Engineer: The surface our nanobody covers is a patch of helices and loops on a histidine phosphatase family protein from Alphaproteobacteria.

Target sequence: MLLVRHGESAWNVVFGELRIDTGIADPELTATGREQAQSAAAQLAGQGVERLLASPYRRTLETASIIADTLGLDIEVEPLVRERCAFSCDQGSPPELLRRRWPSLDFTGLEPDWWGRRIESVDALQLRATEFIRRAALDPARERTAVVSHWGFILAATGRSVDNADIVRLPEAVPL

Starting binder: EVQLVESGGGLVQAGGSLRLSCVASGITLRNHITAWYRQPPGNERDWVATIGLVWINYADSVKGRFTVSRDNAKNTLYLQMNSLEPEDTATYYCWDFNSNIWGQGTLVTVSS

The two are predicted to dock like this:
Amino acid sequence: MLLVRHGESAWNVVFGELRIDTGIADPELTATGREQAQSAAAQLAGQGVERLLASPYRRTLETASIIADTLGLDIEVEPLVRERCAFSCDQGSPPELLRRRWPSLDFTGLEPDWWGRRIESVDALQLRATEFIRRAALDPARERTAVVSHWGFILAATGRSVDNADIVRLPEAVPL
Amino acid sequence: EVQLVESGGGLVQAGGSLRLSCVASGITLRNHITAWYRQPPGNERDWVATIGLVWINYADSVKGRFTVSRDNAKNTLYLQMNSLEPEDTATYYCWDFNSNIWGQGTLVTVSS
């Protein structure tokens, strides 16, 4: 199973003009971020990827949309691989907004405040990542699956700090 | 006081083995994500190996030669290093993800 960090996001683009507008959450990709997503899609091509999961943030859904278009895949929404909500910019979009933007995606079961609305502890992030690794160990599709996620989740799942659009392998669950 | 203390470094010939230890005090490593990093002379700190609750992950350069383990009863992280190469020469650090605490490091020198 491969993990992809989303492309560069646009939250800084509006920072200077809007003076940290409280209505701006869940930033979109920059032009650079879209180019990074295209490069990640090219790297995934020929690696036998047949299934694509994405975190429900706009930046991960936009990255996943570019990959899905290139590989001819559908996107499955996976809240378990969401970023650690630590700052106001880590607030997500409500499911109703996401359905309007991505009407073909299934957001069933996504809570209205699925990002948690509160600061998530490092311990809670670590347990979420461990749960995902355990689930992946039981998934027969794991070796043909790519997952679009975030810096914090990937660090907790692999022990590696990664750059935008980097691709790393999820470790196998082992008895410890 | 919270500390991670590495030990077991030293001078070894190429092809040799060393076992590093990282003893934690003031925190419990049980159920933590803990890692080894290394800093070669004049270079940046590189990731070596990480141990989580149900998984272990290795850098490609050490896979098959190094083994990370944890003894929860002794509150100690280990790194067994076999088939050492001169390129493994570095200061080795342990790191606890959950507390974001680093050890002070132990020097490993591998001679030709």

How should I read each step?

Analyst: All structures and outcomes here are computed, and no experiment supports what they say about binding. Each step is compared with the baseline, the best design so far. Numbering is sequential along each chain, with no antibody scheme, so residues numbered above 112 always belong to the target. All mutations are in the binder.

Engineer: What do V54Q and W55M do together in CDR2?

Analyst: Computed binding goes down. V54 lies against the target's T130 and R134 and forms a backbone-to-backbone hydrogen bond with V174, whereas glutamine keeps only T130. W55 covers I133, A157, T158 and P171, while methionine reaches just T158 and G159. Lost nonpolar packing is a plausible cause, though neither mutation can be blamed alone.

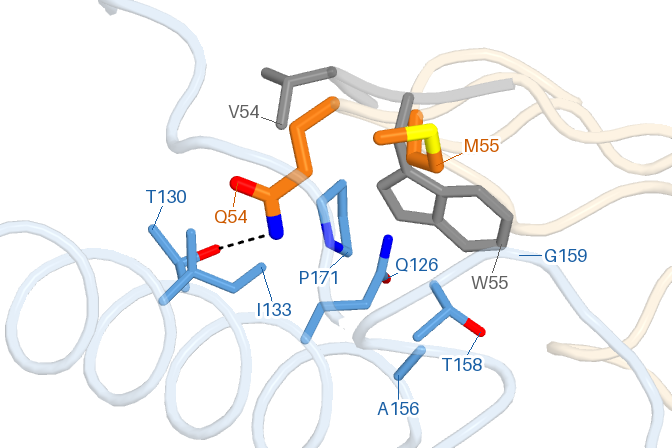
V54Q and W55M near T130, I133 and T158, with the old binder laid onto the new pose, old side chains gray, new ones orange and target residues blue. Only one of the repeated predictions is pictured each time, with dashes for its possible hydrogen bonds; only those that persist from model to model count as bonds in the text.

Engineer: And W55Y alone?

Analyst: Predicted binding is improved, and Y55 enters the baseline. Tyrosine keeps tryptophan's packing partners, adds A156, and hydrogen-bonds to the backbone of A156 and G159. A ring tipped with a hydroxyl seems to suit this mix of nonpolar side chains and exposed backbone. Elsewhere, binder N98 gains contact with V122 and a bond to Q126, while L53 loses T130 and V54 loses R134.

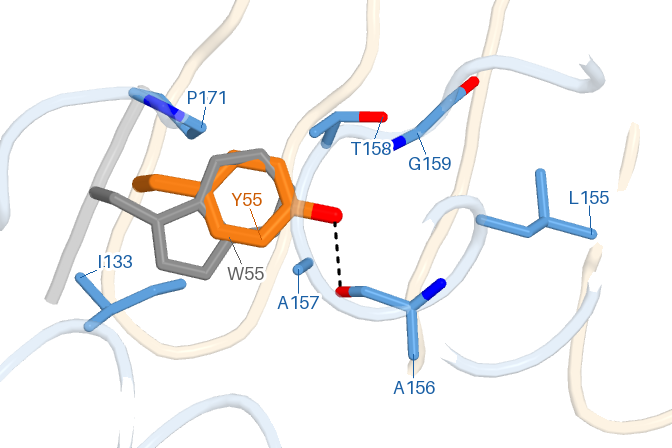
W55Y among target residues I133, A156, G159 and P171.

Engineer: What about Y55D?

Analyst: Computed binding drops sharply. The binder can no longer be placed reliably, so there are no new contacts to read. Aspartate presumably fails to replace the ring's packing and brings a charge close to nonpolar I133 and P171.

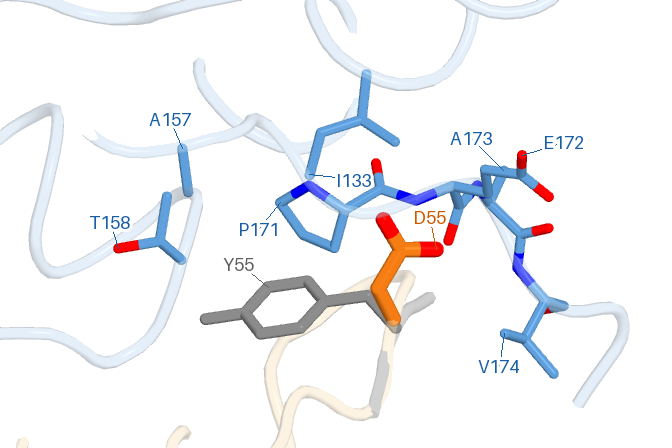
Y55D laid onto the earlier pose, near target I133, A157 and P171.

Engineer: How does R30E in CDR1 fare?

Analyst: The modelled interface improves, and E30 is carried forward. Neither arginine nor glutamate makes lasting contact with the target. Binder L53 regains T130 and N98 loses V122, but these shifts don't clearly explain why reversing the charge helps.

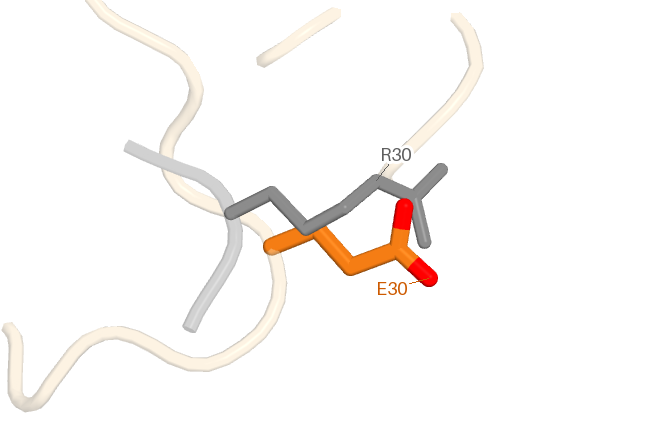
R30E, with no target residue close enough to draw.

Engineer: Suppose T50I in CDR2 is paired with F97W in CDR3.

Analyst: Predicted binding is greatly reduced. Isoleucine touches G159 as threonine does. Tryptophan retains phenylalanine's contacts with V122, L155 and A156 and adds L125, while binder W95 loses L155. The larger ring may disturb its neighbours, or threonine's hydroxyl may be missed; this step can't separate the two.

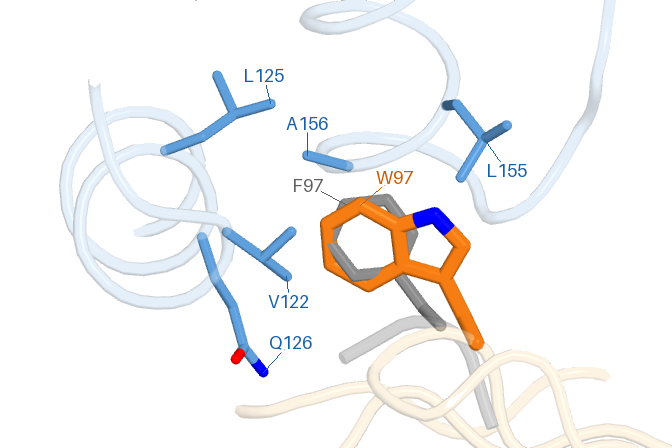
F97W beside target V122, L125, L155 and A156.

Engineer: What happens with the reversal, Y55W?

Analyst: The modelled interface deteriorates markedly. Tryptophan still covers I133, A157, T158 and P171, but tyrosine's hydrogen bonds to the A156 and G159 backbone disappear. Binder W47 picks up a bond to G159, apparently without compensating. In this baseline, the hydroxyl seems valuable.

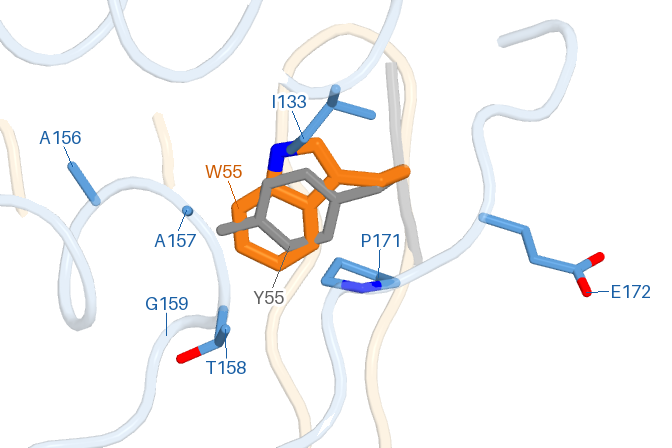
Y55W with target I133, A156, G159 and P171.

Engineer: And next door in CDR2, I56T?

Analyst: Computed binding goes down. Isoleucine rests against the target's L176, whereas threonine leaves it and only grazes P171 and V174. The smaller, more polar side chain probably makes a poorer partner for this nonpolar stretch of loop.

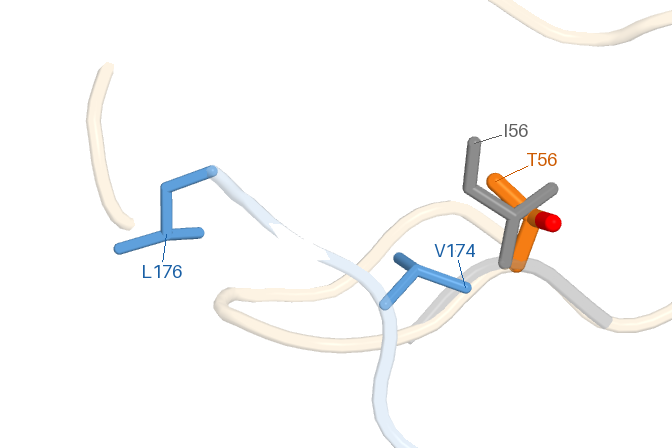
I56T near target V174 and L176.

Engineer: What does N57T do, one position further along?

Analyst: Predicted binding is essentially unchanged, so the baseline keeps N57. Threonine stays against P171 but lacks asparagine's hydrogen bond to the T158 backbone. Binder T50 now bonds there instead, which may offset the loss, and Y55 switches a backbone bond from G159 to A157.

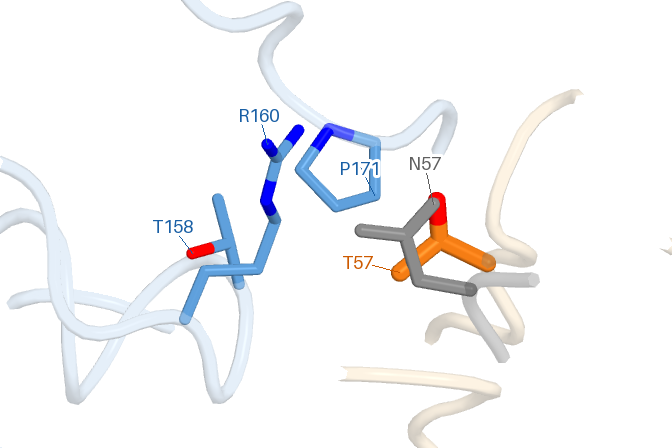
N57T beside target T158, R160 and P171.

Engineer: How about N57S together with N98H in CDR3?

Analyst: Computed binding holds about level, and neither mutation is kept. Serine behaves like threonine, retaining P171 while T50 takes over the T158 bond and Y55 makes the same switch. Histidine preserves N98's hydrogen bond to D123 but drops the one to Q126, which therefore looks dispensable in this combination.

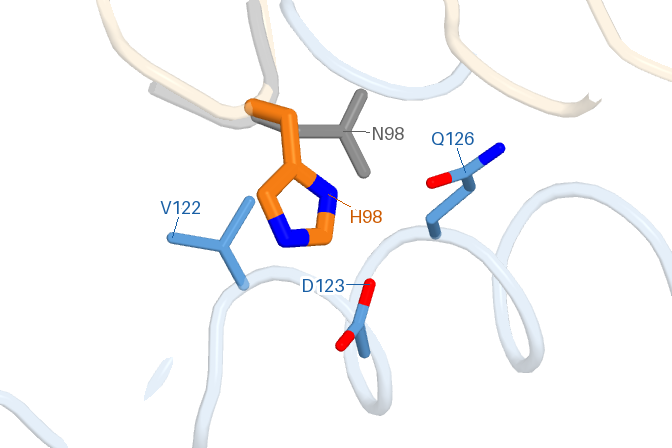
N98H with target V122, D123 and Q126.

Engineer: What comes of F97M?

Analyst: Predicted binding is reduced by a wide margin. Methionine keeps V122 and L155 but loses A156, and contacts shift well beyond CDR3. In the binder's framework, Y37 trades its bond to G159 for one to S161, while L53 and V54 both leave T130. A flexible chain may seat the binder less well against these helices than a rigid phenyl ring does.

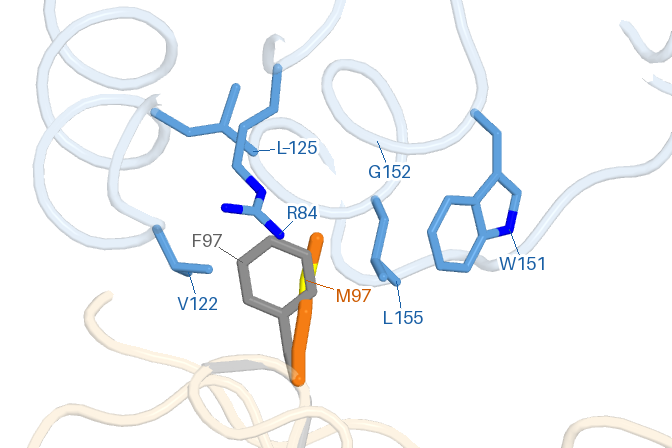
F97M near target V122, L125 and L155, with the old binder laid onto the new pose.

Engineer: Back in CDR2, what about V54T?

Analyst: Computed binding falls steeply. The backbone bond with V174 survives, but the side chain exchanges T130 and I133 for L176. Binder W47 and T50 gain bonds to G159 as Y37 loses its own. Since threonine is about the size of valine, the likely problem is a hydroxyl where the target's helix favors a methyl group.

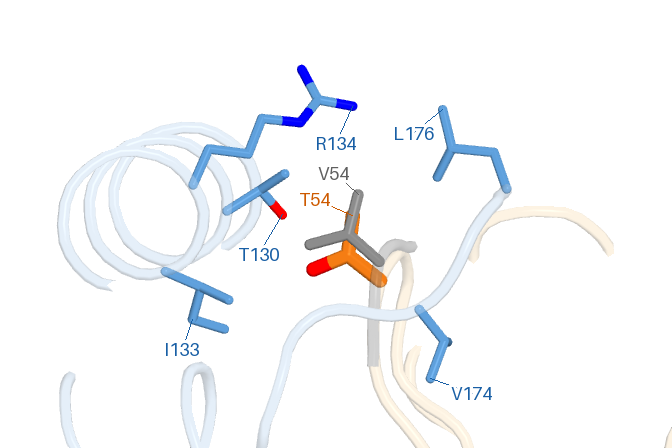
V54T among target T130, I133, V174 and L176.

Engineer: How does Y55D fare now that the baseline carries E30?

Analyst: Once more, predicted binding is greatly reduced. Tyrosine's packing and backbone bonds give way to a complex with no dependable arrangement. That again suggests a small, charged side chain is unsuited to this site.

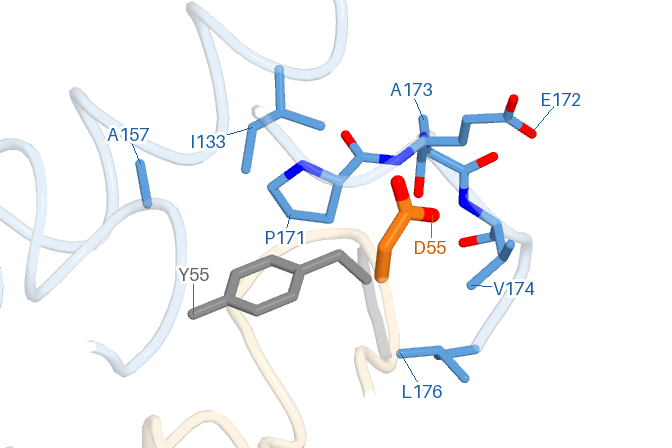
Y55D superimposed on the earlier pose, with target I133, A157 and P171.

Engineer: And L53F, also in CDR2?

Analyst: The modelled interface deteriorates severely. Leucine lies along the target's helix at Q126 and T130, but with phenylalanine the binder's position becomes uncertain. Both are nonpolar, so I suspect the ring's size or shape.

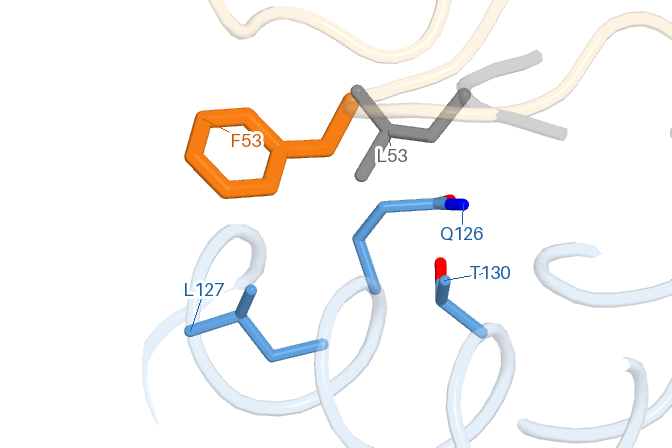
L53F beside target Q126, L127 and T130.

Engineer: What is the effect of T50D?

Analyst: Computed binding goes far down. Threonine sits against G159, while the aspartate variant yields no trustworthy placement. Burying a negative charge against the target's backbone could be costly, although there are no new contacts to confirm that.

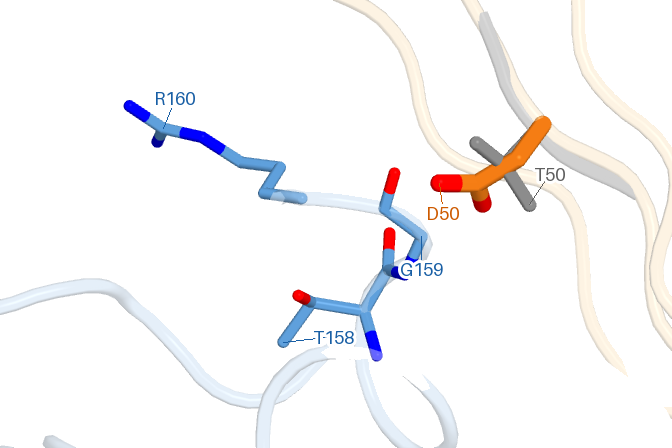
T50D laid onto the earlier pose, near target T158, G159 and R160.

Engineer: What if I33N in CDR1 is combined with I56L?

Analyst: Computed binding goes up, and both mutations join the baseline. I33 only rests against Q126 and A156. Asparagine stays against Q126 and hydrogen-bonds to it and to the A156 backbone. Leucine preserves the L176 contact, which binder I51 now shares. W47 replaces Y37 in bonding to G159, and W95 loses L155. Satisfying polar groups with an amide is an appealing explanation, but the leucine may contribute too.

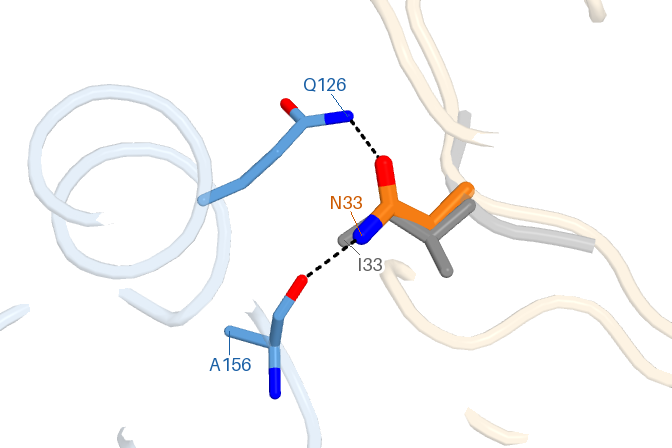
I33N with target Q126 and A156.

Engineer: Where does N57V leave things?

Analyst: Predicted binding is about the same, and N57 stays. Valine exchanges the T158 backbone bond for contact with P171, while binder W47 lets go of G159 and L56 of L176. Taken with the threonine and serine variants, this suggests the asparagine's bond is replaceable.

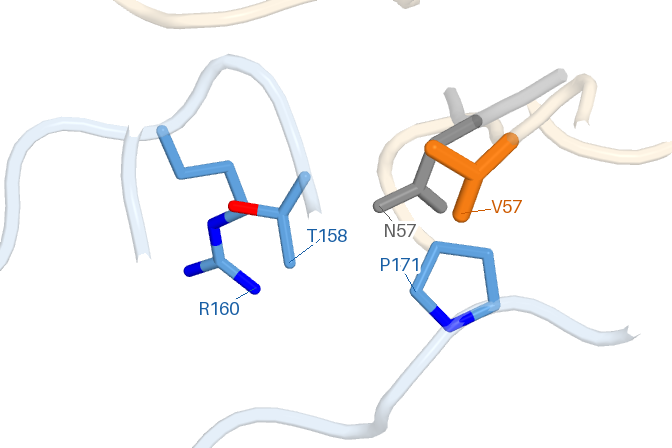
N57V near target T158, R160 and P171.

Engineer: What does Y55W do on this baseline?

Analyst: The modelled interface is practically unchanged in quality, and Y55 is retained. Tryptophan again keeps the packing and gives up the bonds to A156 and G159, and V54 again loses I133. The earlier penalty thus depends on the rest of the binder. Perhaps N33's bond to A156 makes the hydroxyl less necessary, though that is an inference.

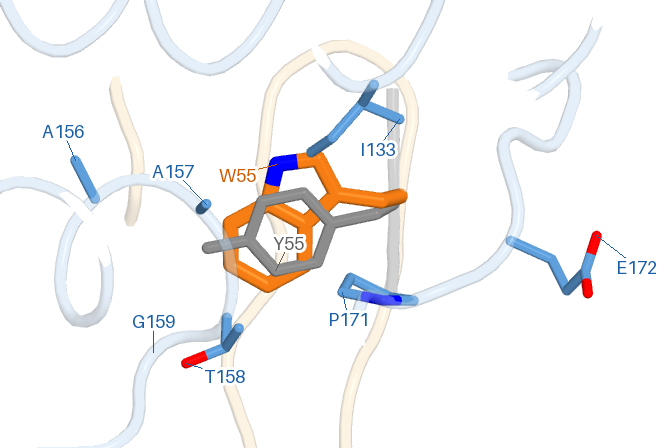
Y55W among target I133, A156, T158 and G159.

Engineer: And G52D with Y55R, both in CDR2?

Analyst: Predicted binding is heavily reduced. In the baseline, G52 just brushes L176 and Y55 lies among I133, A157, T158 and P171; the variant has no reliable docking position. Adding a side chain at the glycine or replacing the ring with a charged group could each be responsible.

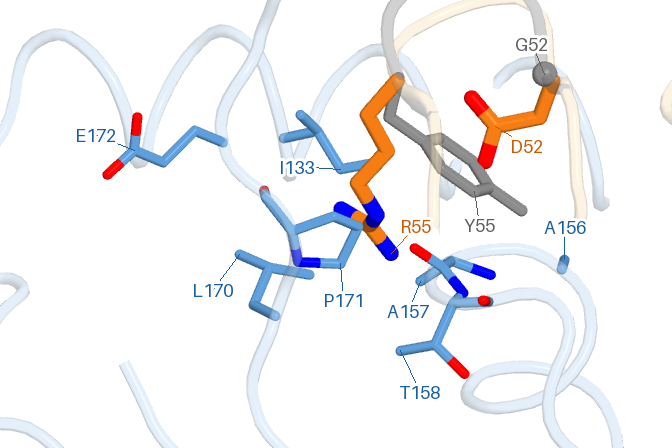
G52D and Y55R laid onto the earlier pose, near target I133, A157 and P171.

Engineer: Which design comes out best overall?

Analyst: The one carrying R30E, I33N, W55Y and I56L. Its predicted binding is greatly improved over the start, and its interface is modelled with confidence.

Final binder: EVQLVESGGGLVQAGGSLRLSCVASGITLENHNTAWYRQPPGNERDWVATIGLVYLNYADSVKGRFTVSRDNAKNTLYLQMNSLEPEDTATYYCWDFNSNIWGQGTLVTVSS

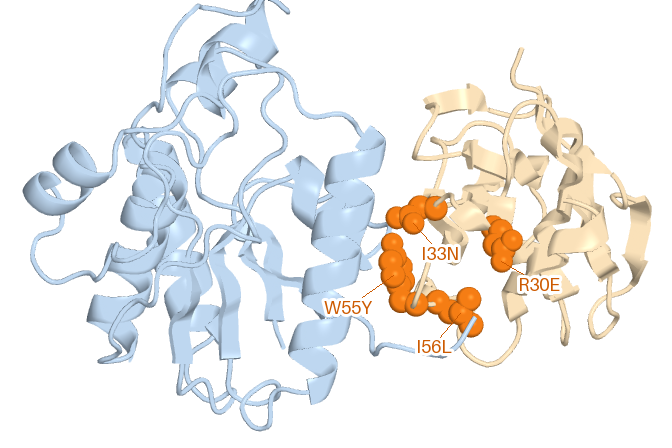
The whole final complex, with the target pale blue, the binder pale orange and side chains that differ from the start as orange spheres.

Engineer: So what does this target want from a binder?

Analyst: The predictions favor an aromatic ring at binder position 55, against target I133, A157, T158 and P171. Tyrosine is the safer choice, since tryptophan matches it in only one background. Around it, they favor aliphatic side chains: L53 and V54 on the helix bearing T130, and leucine or isoleucine at 56 against L176. In CDR3, phenylalanine at 97 is preferred for V122, L155 and A156.

Among polar residues, they favor keeping T50 beside G159 and, at least alongside L56, asparagine at 33 for Q126 and A156. Both residues tried at 98 bond to D123. Position 57 tolerates several small side chains, and glutamate is preferred to arginine at 30 for no evident structural reason.

The predictions argue against aspartate at 50 or 55, polar replacements at 54 or 56, phenylalanine at 53 and methionine at 97, as well as the pairs T50I with F97W and G52D with Y55R.